Editing an antibody against a DUF6894 family protein

The target is a DUF6894 family protein from Hyphomicrobiales, possibly a single domain of it: MPRYKFHVYDGRSDVRPDEEELPDADAARREGIRRAGATLVLDAQILRPDTEWRLEVKDERGLVLYRMDFSITASSAVAR

The starting binder is an antibody Fv, with heavy-chain and light-chain variable domains: VH: DVQLQESGPGLVKPSQSLSLTCSVTGYSIEMPGRSNWIRQFPGNKLEWMGYISYDGNTNYNPSLKNRVSITRDTSKNQFFLKLNSVTAEDTARYYCTRRHFRYEYWGQGTLVTVSA VL: DIVMTQSQKFMSTSVGDRVSITCKASQNIGNDLAWYQQKPGQSPKLLIYSASSRNTGVPDRFTGSGSGTDFTLTINNMKSEDLADYFCQQDLRNTYTFGAGTKLELK

The predicted pose of the binder on its target:
């Protein structure tokens, strides 16, 4: 089965990548979504508004197949 | 707060099976990640034994010659180690670990002695 | 099977020193290399992943370098709390292998 890599980038540092063997790119996309959700649950303690956050799904050669972005925008009610 | 805790018998007789439990709190083992067993021998050498992934797939260290199996009970948020046909060479501190990207958690380890 | 070799079992050092611990892989592992620190009575702790990226909370005096087969963990301005065992680990896709460890001791 093809191998895919999952990289999270959060503007502070490159996050340790994970990888899995999956049947195709559609499976890798669904896995990327699951990993993005799970990571955001854990990262809720450290993420700040206006910081870039993305997960990239890559093939074995490093080609980005999917990019998944998450952002937080503070309203003026909380921003200073 | 994610925590892992190993439990099981500290003494096992040769030729029997070693069985350990890792209890996980603060994070579901059904979330993406790999749940590992790693042991540390007298003299400090570390050996990865295998993992079970969040979707139930397993991968084992080939050097254990199919003596190892790793299973889980997602309803209890636990995963398990079984090591068959133990000898004194299996005496070690056994750790459970869990990894997902930058998040890596280790239990405190449990000492298992294999002795007649 | 990938063998990870730490040729230095022990290293004598002093507070303030620059210490370099080496690790060699038996085949090309790219940058799929982690470094762990273990203090007496504790479980191992991840210091460096992907050969050079520091884990959260790890002081910047710890630096990982290398790729392929030759890797180095460097401690700049060594402190007494850095006295520990250090293990490299390859984490290339299907199996994980640890080096035998390097113990830092005071001169």
């Amino acid at each position: 089965m093809p191998r895919y890599k999952f990289h999270v980038y959060d503007g502070r540092s490159d996050v340790r990548p994970d990888e899995e063997e999956l049947p195709d790119a559609d499976a890798a996309r669904r896995e990327g979504i699951r990993r993005a959700g799970a990571t955001l649950v854990l990262d809720a303690q450290i993420l700040r508004p206006d910081t870039e956050w993305r997960l990239e799904v890559k093939d074995e050669r490093g080609l980005v197949l999917y990019r998944m972005d998450f952002s937080i925008t503070a309203s003026s009610a909380v921003a200073r | 707060d994610v925590q892992l805790q190993e439990s099981g018998p500290g003494l096992v007789k040769p030729s029997q099976s070693l069985s350990l439990t890792c209890s996980v709190t603060g994070y579901s083992i059904e979330m993406p990640g790999r749940s590992n067993w790693i042991r540390q021998f007298p003299g400090n050498k570390l050996e990865w034994m295998g993992y079970i992934s969040y979707d139930g797939n397993t991968n084992y260290n080939p050097s254990l010659k199919n003596r190892v199996s790793i299973t889980r009970d997602t309803s209890k948020n636990q995963f398990f180690l079984k090591l068959n046909s133990v000898t004194a060479e299996d005496t070690a501190r056994y750790y459970c670990t869990r990894r997902h990207f930058r998040y890596e958690y280790w239990g405190q380890g449990t000492l298992v002695t294999v002795s007649a | 099977d990938i063998v990870m070799t730490q040729s230095q079992k022990f290293m004598s050092t002093s507070v303030g020193d620059r210490v370099s611990i080496t690790c060699k892989a038996s085949q090309n592992i790219g940058n799929d290399l982690a470094w762990y620190q273990q203090k007496p009575g504790q479980s191992p702790k991840l210091l460096i992943y992907s050969a050079s990226s520091r884990n959260t909370g790890v002081p910047d005096r710890f630096t990982g370098s290398g790729s392929g087969t030759d890797f180095t963990l460097t401690i700049n301005n060594m402190k007494s709390e850095d006295l520990a065992d250090y293990f490299c680990q390859q984490d290339l896709r299907n199996t994980y292998t640890f080096g035998a460890g390097t113990k830092l001791e005071l001169k």

The site spans a target helix carrying Arg35, Ala38, Thr39, Leu42 and Asp43, a loop around Asp14, Val15 and Arg16, and an acidic strand from Asp18 to Glu21. Numbering is sequential along each chain, and residues without a chain label belong to the target. Every structure and every change in binding here is predicted, not measured. Each design is compared with the parent, the best design up to that point.

Design 1. Heavy-chain Arg102 to Pro edits a CDR-H3 residue that forms salt bridges with target Asp10 and Asp43 and rests against Val15. Predicted binding suffers badly. The model finds no reliable pose. Proline cannot pair with either acid and also restricts the backbone, and both may matter.

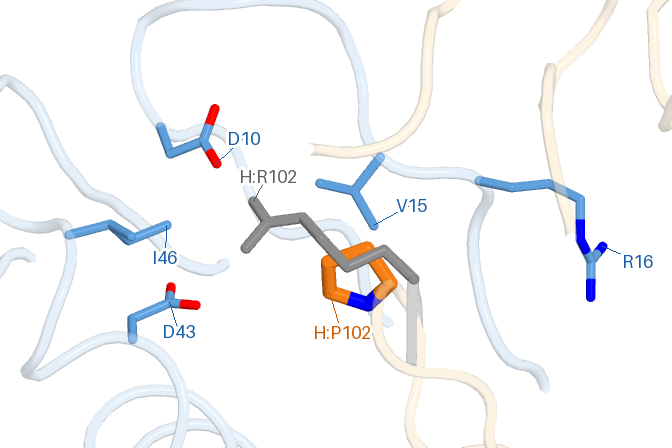
Heavy-chain Arg102 to Pro near target Asp10, Val15 and Asp43, with the old side chain gray, the new one orange and target residues blue. Dashes in these pictures mark polar contacts in a single prediction; only those that persist from model to model count as bonds in the text.

Design 2. Heavy-chain Arg99 to Lys comes with heavy-chain Arg102 to Tyr. The first arginine lies against the like-charged target Arg16, while the second bridges Asp10 and Asp43. With these edits in place, predicted binding falls. The pose is uncertain. Losing the salt bridges is a plausible cause, though the edits cannot be separated.

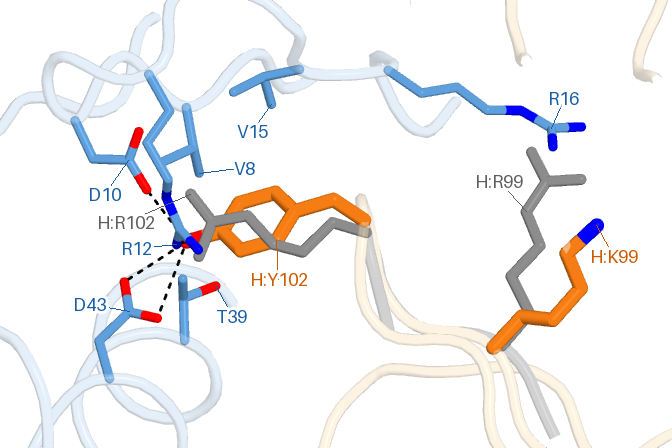
Heavy-chain Arg99 to Lys and Arg102 to Tyr, with target Asp10, Arg16 and Asp43.

Design 3. Heavy-chain His100 to Phe is paired with heavy-chain Arg102 to Pro. The histidine touches target Arg35 and Ala38 and hydrogen-bonds to Thr39, while the arginine holds Asp10 and Asp43. The pair is predicted to be roughly neutral for binding, and the parent stays. The pose shifts, with the phenylalanine covering Arg35, Ala38, Thr39 and Leu42 and the proline touching only Val15. Since proline alone is so costly, the new ring appears to compensate.

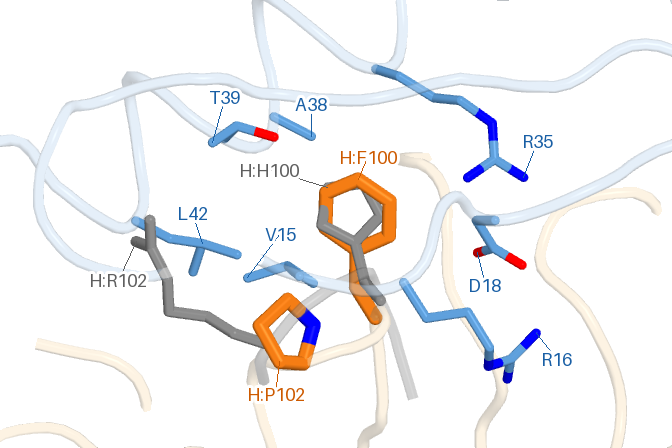
Heavy-chain His100 to Phe and Arg102 to Pro, with target Val15, Arg35, Ala38, Thr39 and Leu42.

Design 4. Heavy-chain Tyr103 to Thr replaces a ring that lies against target Leu42 and Asp43 and hydrogen-bonds to the latter. Of parent and variant, the better predicted binder is the parent. No dependable pose emerges. Threonine has a hydroxyl too, but is probably too short to deliver it to the helix.

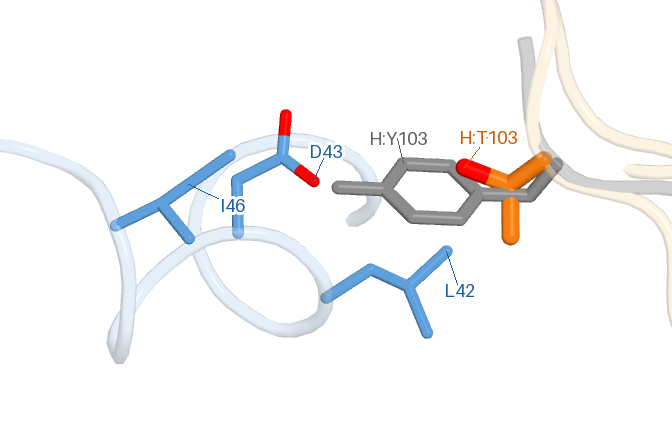
Heavy-chain Tyr103 to Thr beside target Leu42, Asp43 and Ile46.

Design 5. Heavy-chain Arg34 to Lys comes with heavy-chain Asp55 to Thr. The CDR-H1 arginine pairs with target Glu20 and hydrogen-bonds to the Glu19 backbone, while the CDR-H2 aspartate has no steady contact. Predicted binding improves greatly, and both edits enter the parent. The lysine keeps the backbone bond and pairs with Asp18. The threonine hydrogen-bonds to Glu20, as do heavy-chain Ser53 and Asn57, though some backbone bonds elsewhere disappear. Removing a negative charge may let CDR-H2 settle against the acidic strand, but this design cannot divide the credit.

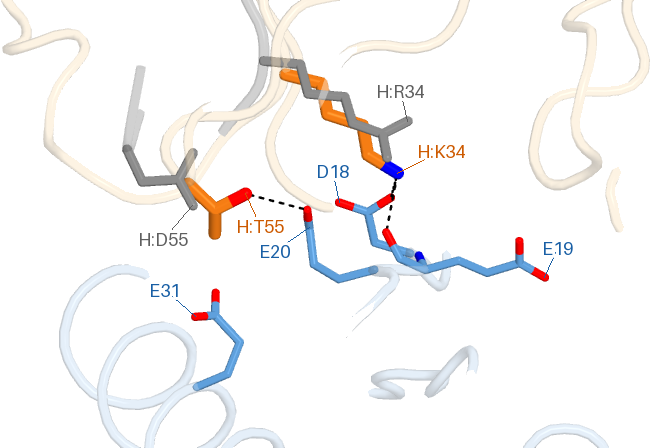
Heavy-chain Arg34 to Lys and Asp55 to Thr, with target Asp18, Glu19 and Glu20.

Design 6. Heavy-chain Thr55 to Asp and heavy-chain Arg102 to Thr change the partner of target Glu20 and the partner of Asp10 and Asp43. With both in place, predicted binding falls. The aspartate makes no lasting contact, and heavy-chain Ser53 and Asn57 also release Glu20. The new threonine merely touches Arg16. Either repulsion at the strand or the missing salt bridges could be responsible.

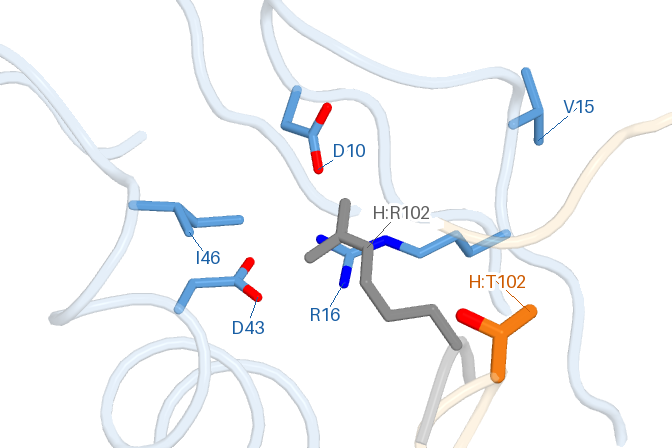
Heavy-chain Arg102 to Thr, with target Asp10, Arg16 and Asp43.

Design 7. Heavy-chain Glu104 to Tyr and light-chain Ser50 to Tyr both edit partners of target Arg16. The glutamate forms a salt bridge with it, and the serine hydrogen-bonds to its backbone. The pair is predicted to be detrimental to binding. The light-chain tyrosine spreads over Asp14 through Pro17, but the heavy-chain one finds no steady partner, and heavy-chain Lys34 loses Asp18 and Glu19. The added surface apparently does not repay the lost polar contacts.

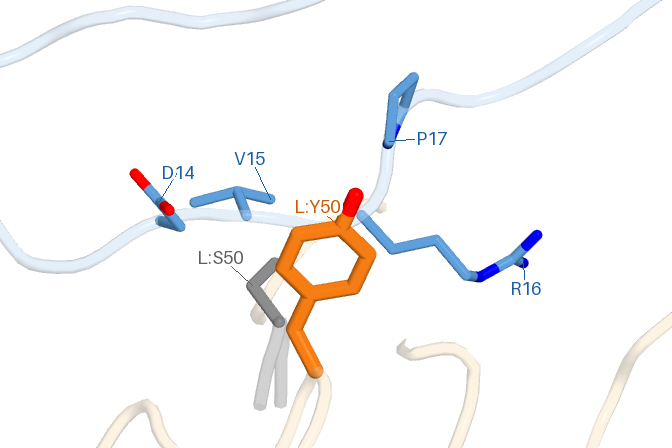
Light-chain Ser50 to Tyr beside target Asp14, Val15, Arg16 and Pro17.

Design 8. Heavy-chain Lys34 to Arg restores the starting residue where lysine binds target Asp18 and the Glu19 backbone. Of the two, the parent is the better predicted binder by a wide margin. Arginine keeps the backbone bond but not the salt bridge. This isolates the lysine's value alongside heavy-chain Thr55, and suggests that its compact charged tip fits where a broad guanidinium group does not.

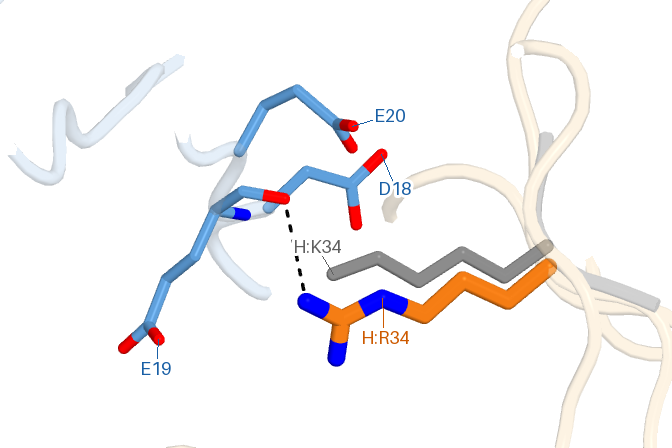
Heavy-chain Lys34 to Arg, with target Asp18, Glu19 and Glu20.

Design 9. Heavy-chain Ser53 to Glu replaces a small hydroxyl that hydrogen-bonds to target Glu20. Predicted binding suffers. The new carboxylate sits close to that of Glu20, and heavy-chain Thr55 and Asn57 lose their hydrogen bonds to the strand. Repulsion, perhaps with crowding, seems to disturb the neighbours as well.

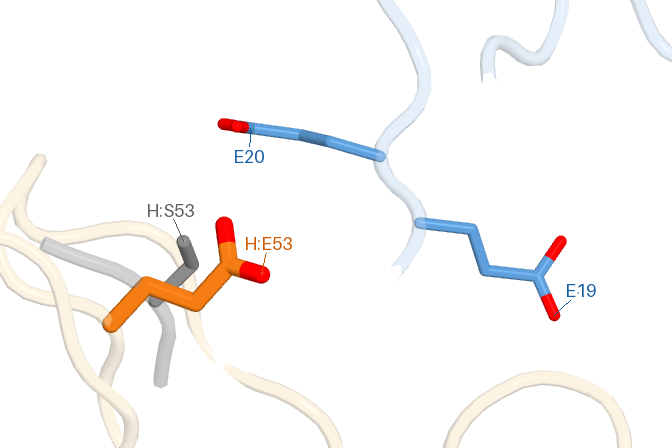
Heavy-chain Ser53 to Glu near target Glu19 and Glu20.

Design 10. Heavy-chain Tyr103 to Val edits the ring that touches target Leu42 and hydrogen-bonds to Asp43 and the nearby backbone. With valine in place, predicted binding falls sharply. The binder cannot be placed with confidence. Like threonine, valine probably lacks the reach, and it has no hydroxyl either.

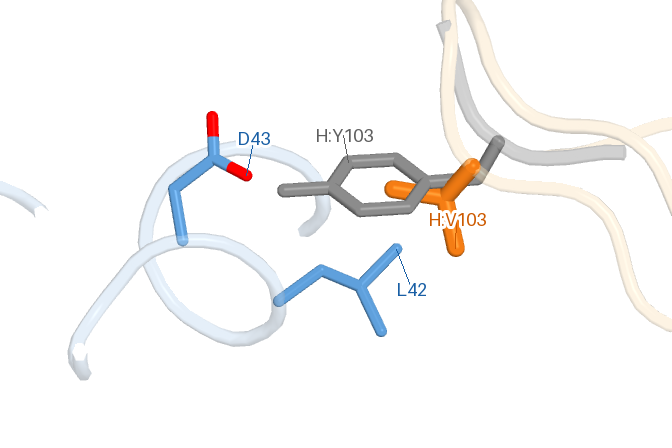
Heavy-chain Tyr103 to Val beside target Leu42 and Asp43.

Design 11. Heavy-chain Ser53 to Lys comes with light-chain Asp32 to Phe. The serine hydrogen-bonds to target Glu20, and the aspartate only grazes Pro17. The pair is predicted to be strongly detrimental to binding. There is no trustworthy pose to explain why. Lysine complements Glu20 in charge, but either larger side chain might be hard to accommodate.

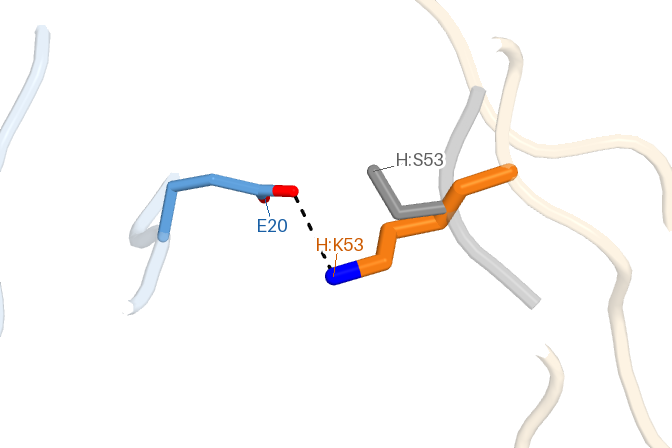
Heavy-chain Ser53 to Lys near target Glu20.

Design 12. Heavy-chain His100 to Phe, this time alone, replaces a residue that hydrogen-bonds to target Thr39. The better predicted binder is the variant, which becomes the parent. Phenylalanine gives up that bond and lies across Arg35, Ala38, Thr39 and Leu42, while heavy-chain Met31 loses touch with Ala38. This largely nonpolar helix face seems to reward a hydrophobic ring more than a polar one, as design 3 suggests.

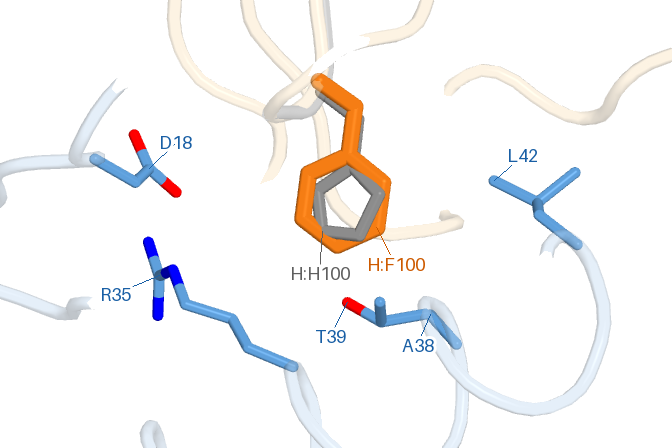
Heavy-chain His100 to Phe, with target Arg35, Ala38, Thr39 and Leu42.

Design 13. Light-chain Tyr49 to Val comes with light-chain Ser50 to Arg. The framework tyrosine rests against target Arg16, and the CDR-L2 serine now touches Asp14 and hydrogen-bonds to its backbone. Predicted binding improves, and both edits carry forward. Valine still meets Arg16, while the new arginine runs along Asp14 through Pro17 and forms a salt bridge with Asp14. Heavy-chain Arg102 gains contacts with Ser13 and Ile46. The charge pair is an appealing explanation, but valine may contribute by making room.

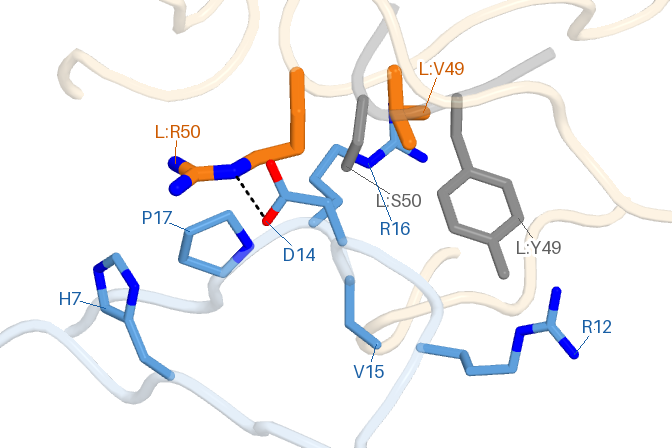
Light-chain Tyr49 to Val and Ser50 to Arg, with target Asp14, Val15, Arg16 and Pro17.

Design 14. Heavy-chain Phe101 to Leu is paired with heavy-chain Tyr103 to Thr. The phenylalanine nestles among target Phe6, Val8, Val15, Pro17, Asp18, Arg35, Thr39 and Leu55, and the tyrosine holds Leu42 and Asp43. With these edits, predicted binding falls steeply. Leucine reaches only Val8, Val15 and Thr39, threonine has no steady contact, and heavy-chain Arg102 loses Asp43. The pocket looks underfilled, but the threonine edit hurts alone in design 4, so leucine's share is unknown.

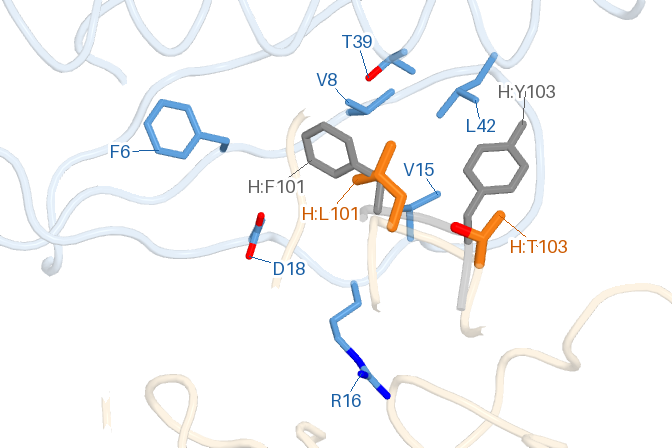
Heavy-chain Phe101 to Leu and Tyr103 to Thr, with target Phe6, Val8, Val15, Thr39 and Leu42.

Design 15. Light-chain Leu92 to Arg changes a CDR-L3 residue lying against target Pro17 and Glu19. The edit is predicted to be about neutral for binding, and the parent stays. Despite the nearby acid, the arginine finds no stable partner. The leucine's contacts are probably worth little.

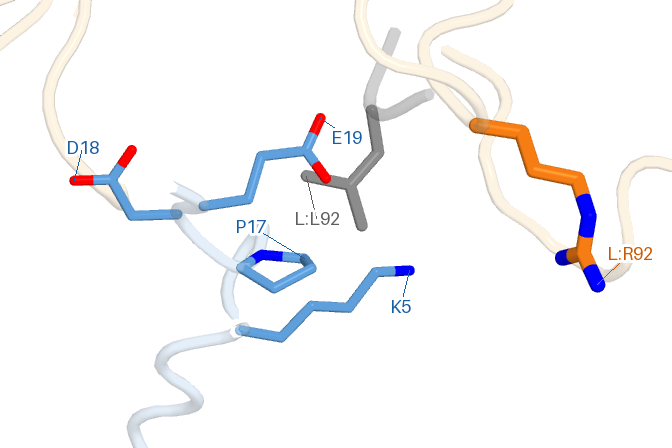
Light-chain Leu92 to Arg near target Pro17, Asp18 and Glu19.

Design 16. Heavy-chain Tyr54 to Phe comes with heavy-chain Thr55 to Asp. The tyrosine hydrogen-bonds to target Glu31 and touches target Arg34, while the threonine bonds to Glu20. Of the two designs, the better predicted binder is the parent. Phenylalanine touches Glu20 and Glu31 without a hydrogen bond, aspartate brings like charge close to Glu20, and heavy-chain Asn57 lets go of the strand. Repulsion fits design 6, though the missing tyrosine hydroxyl may also count.

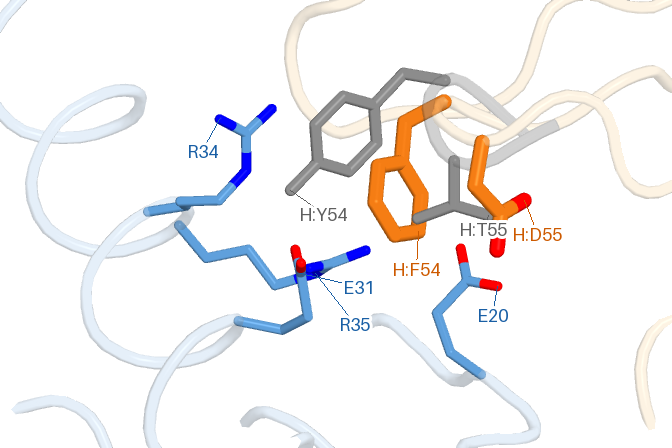
Heavy-chain Tyr54 to Phe and Thr55 to Asp, with target Glu20, Glu31 and Arg34.

Design 17. Heavy-chain Phe100 to His and light-chain Arg50 to Ser restore starting residues at the ring covering the target helix and the arginine paired with Asp14. Predicted binding suffers. Histidine regains the Thr39 hydrogen bond but leaves Ala38 and Leu42, and serine only brushes the loop. This agrees with design 12, without showing how much the arginine contributes.

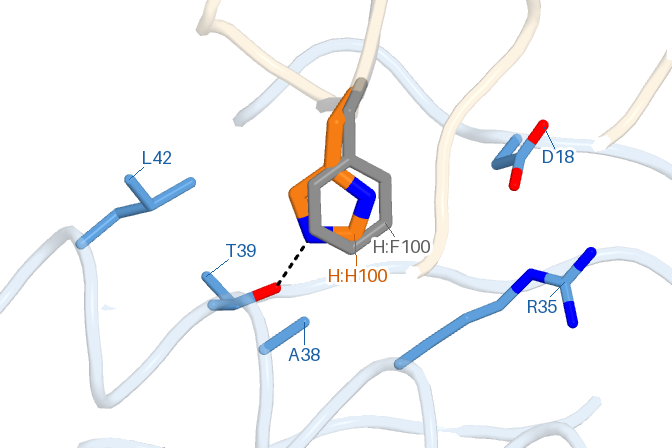
Heavy-chain Phe100 to His, with target Arg35, Ala38, Thr39 and Leu42.

Design 18. Heavy-chain Arg102 to Gly comes with heavy-chain Tyr103 to Ser. The arginine engages target Asp10, Ser13, Val15, Asp43 and Ile46, and the tyrosine holds Leu42 and Asp43. With both edits in place, predicted binding falls. The small replacements make only glancing contact with the target loop, and heavy-chain Phe101 loses Thr39 and Leu55. The long side chains may help seat that neighbouring ring as well as making their own contacts.

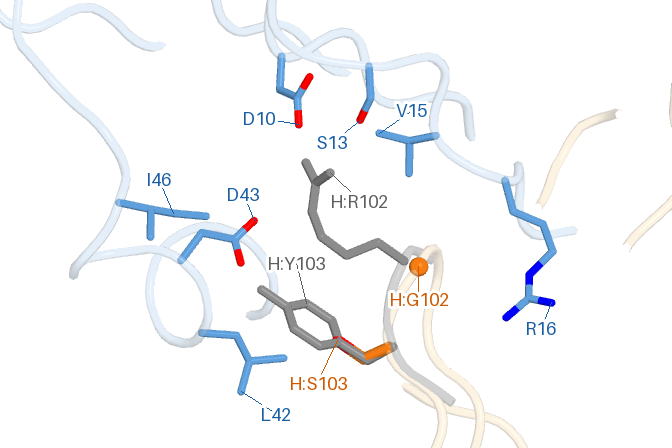
Heavy-chain Arg102 to Gly and Tyr103 to Ser, with target Asp10, Val15, Arg16, Leu42 and Asp43.

The best design overall is design 13: VH: DVQLQESGPGLVKPSQSLSLTCSVTGYSIEMPGKSNWIRQFPGNKLEWMGYISYTGNTNYNPSLKNRVSITRDTSKNQFFLKLNSVTAEDTARYYCTRRFFRYEYWGQGTLVTVSA VL: DIVMTQSQKFMSTSVGDRVSITCKASQNIGNDLAWYQQKPGQSPKLLIVRASSRNTGVPDRFTGSGSGTDFTLTINNMKSEDLADYFCQQDLRNTYTFGAGTKLELK

It carries heavy-chain Arg34 to Lys, Asp55 to Thr and His100 to Phe, plus light-chain Tyr49 to Val and Ser50 to Arg. It is predicted to bind far better than the start, with a confidently modelled interface.

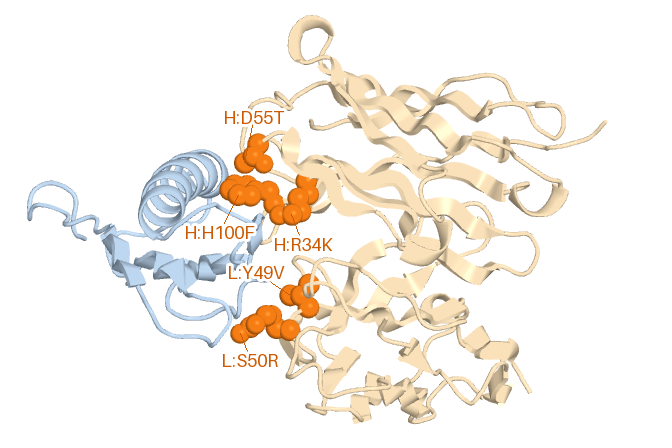
The whole final complex, with the target pale blue, the binder pale orange and side chains that differ from the start as orange spheres.

So what does this target want? In CDR-H3, the predictions favor a hydrophobic ring at heavy-chain 100 for the helix face, arginine at heavy-chain 102 for Asp10 and Asp43, and tyrosine at heavy-chain 103 for Leu42 and Asp43. Heavy-chain Phe101 fills the pocket between helix and strands, though it is never edited alone.

At the acidic strand, they favor lysine over arginine at heavy-chain 34, and small, neutral hydrogen-bond donors at heavy-chain 53 and 55. At the target loop, they favor light-chain Val49 and Arg50 as a pair, with heavy-chain Glu104 kept opposite Arg16. They count against placing acids beside Glu20 and against shortening the large CDR-H3 side chains, and they show no gain from a positive charge that finds no partner.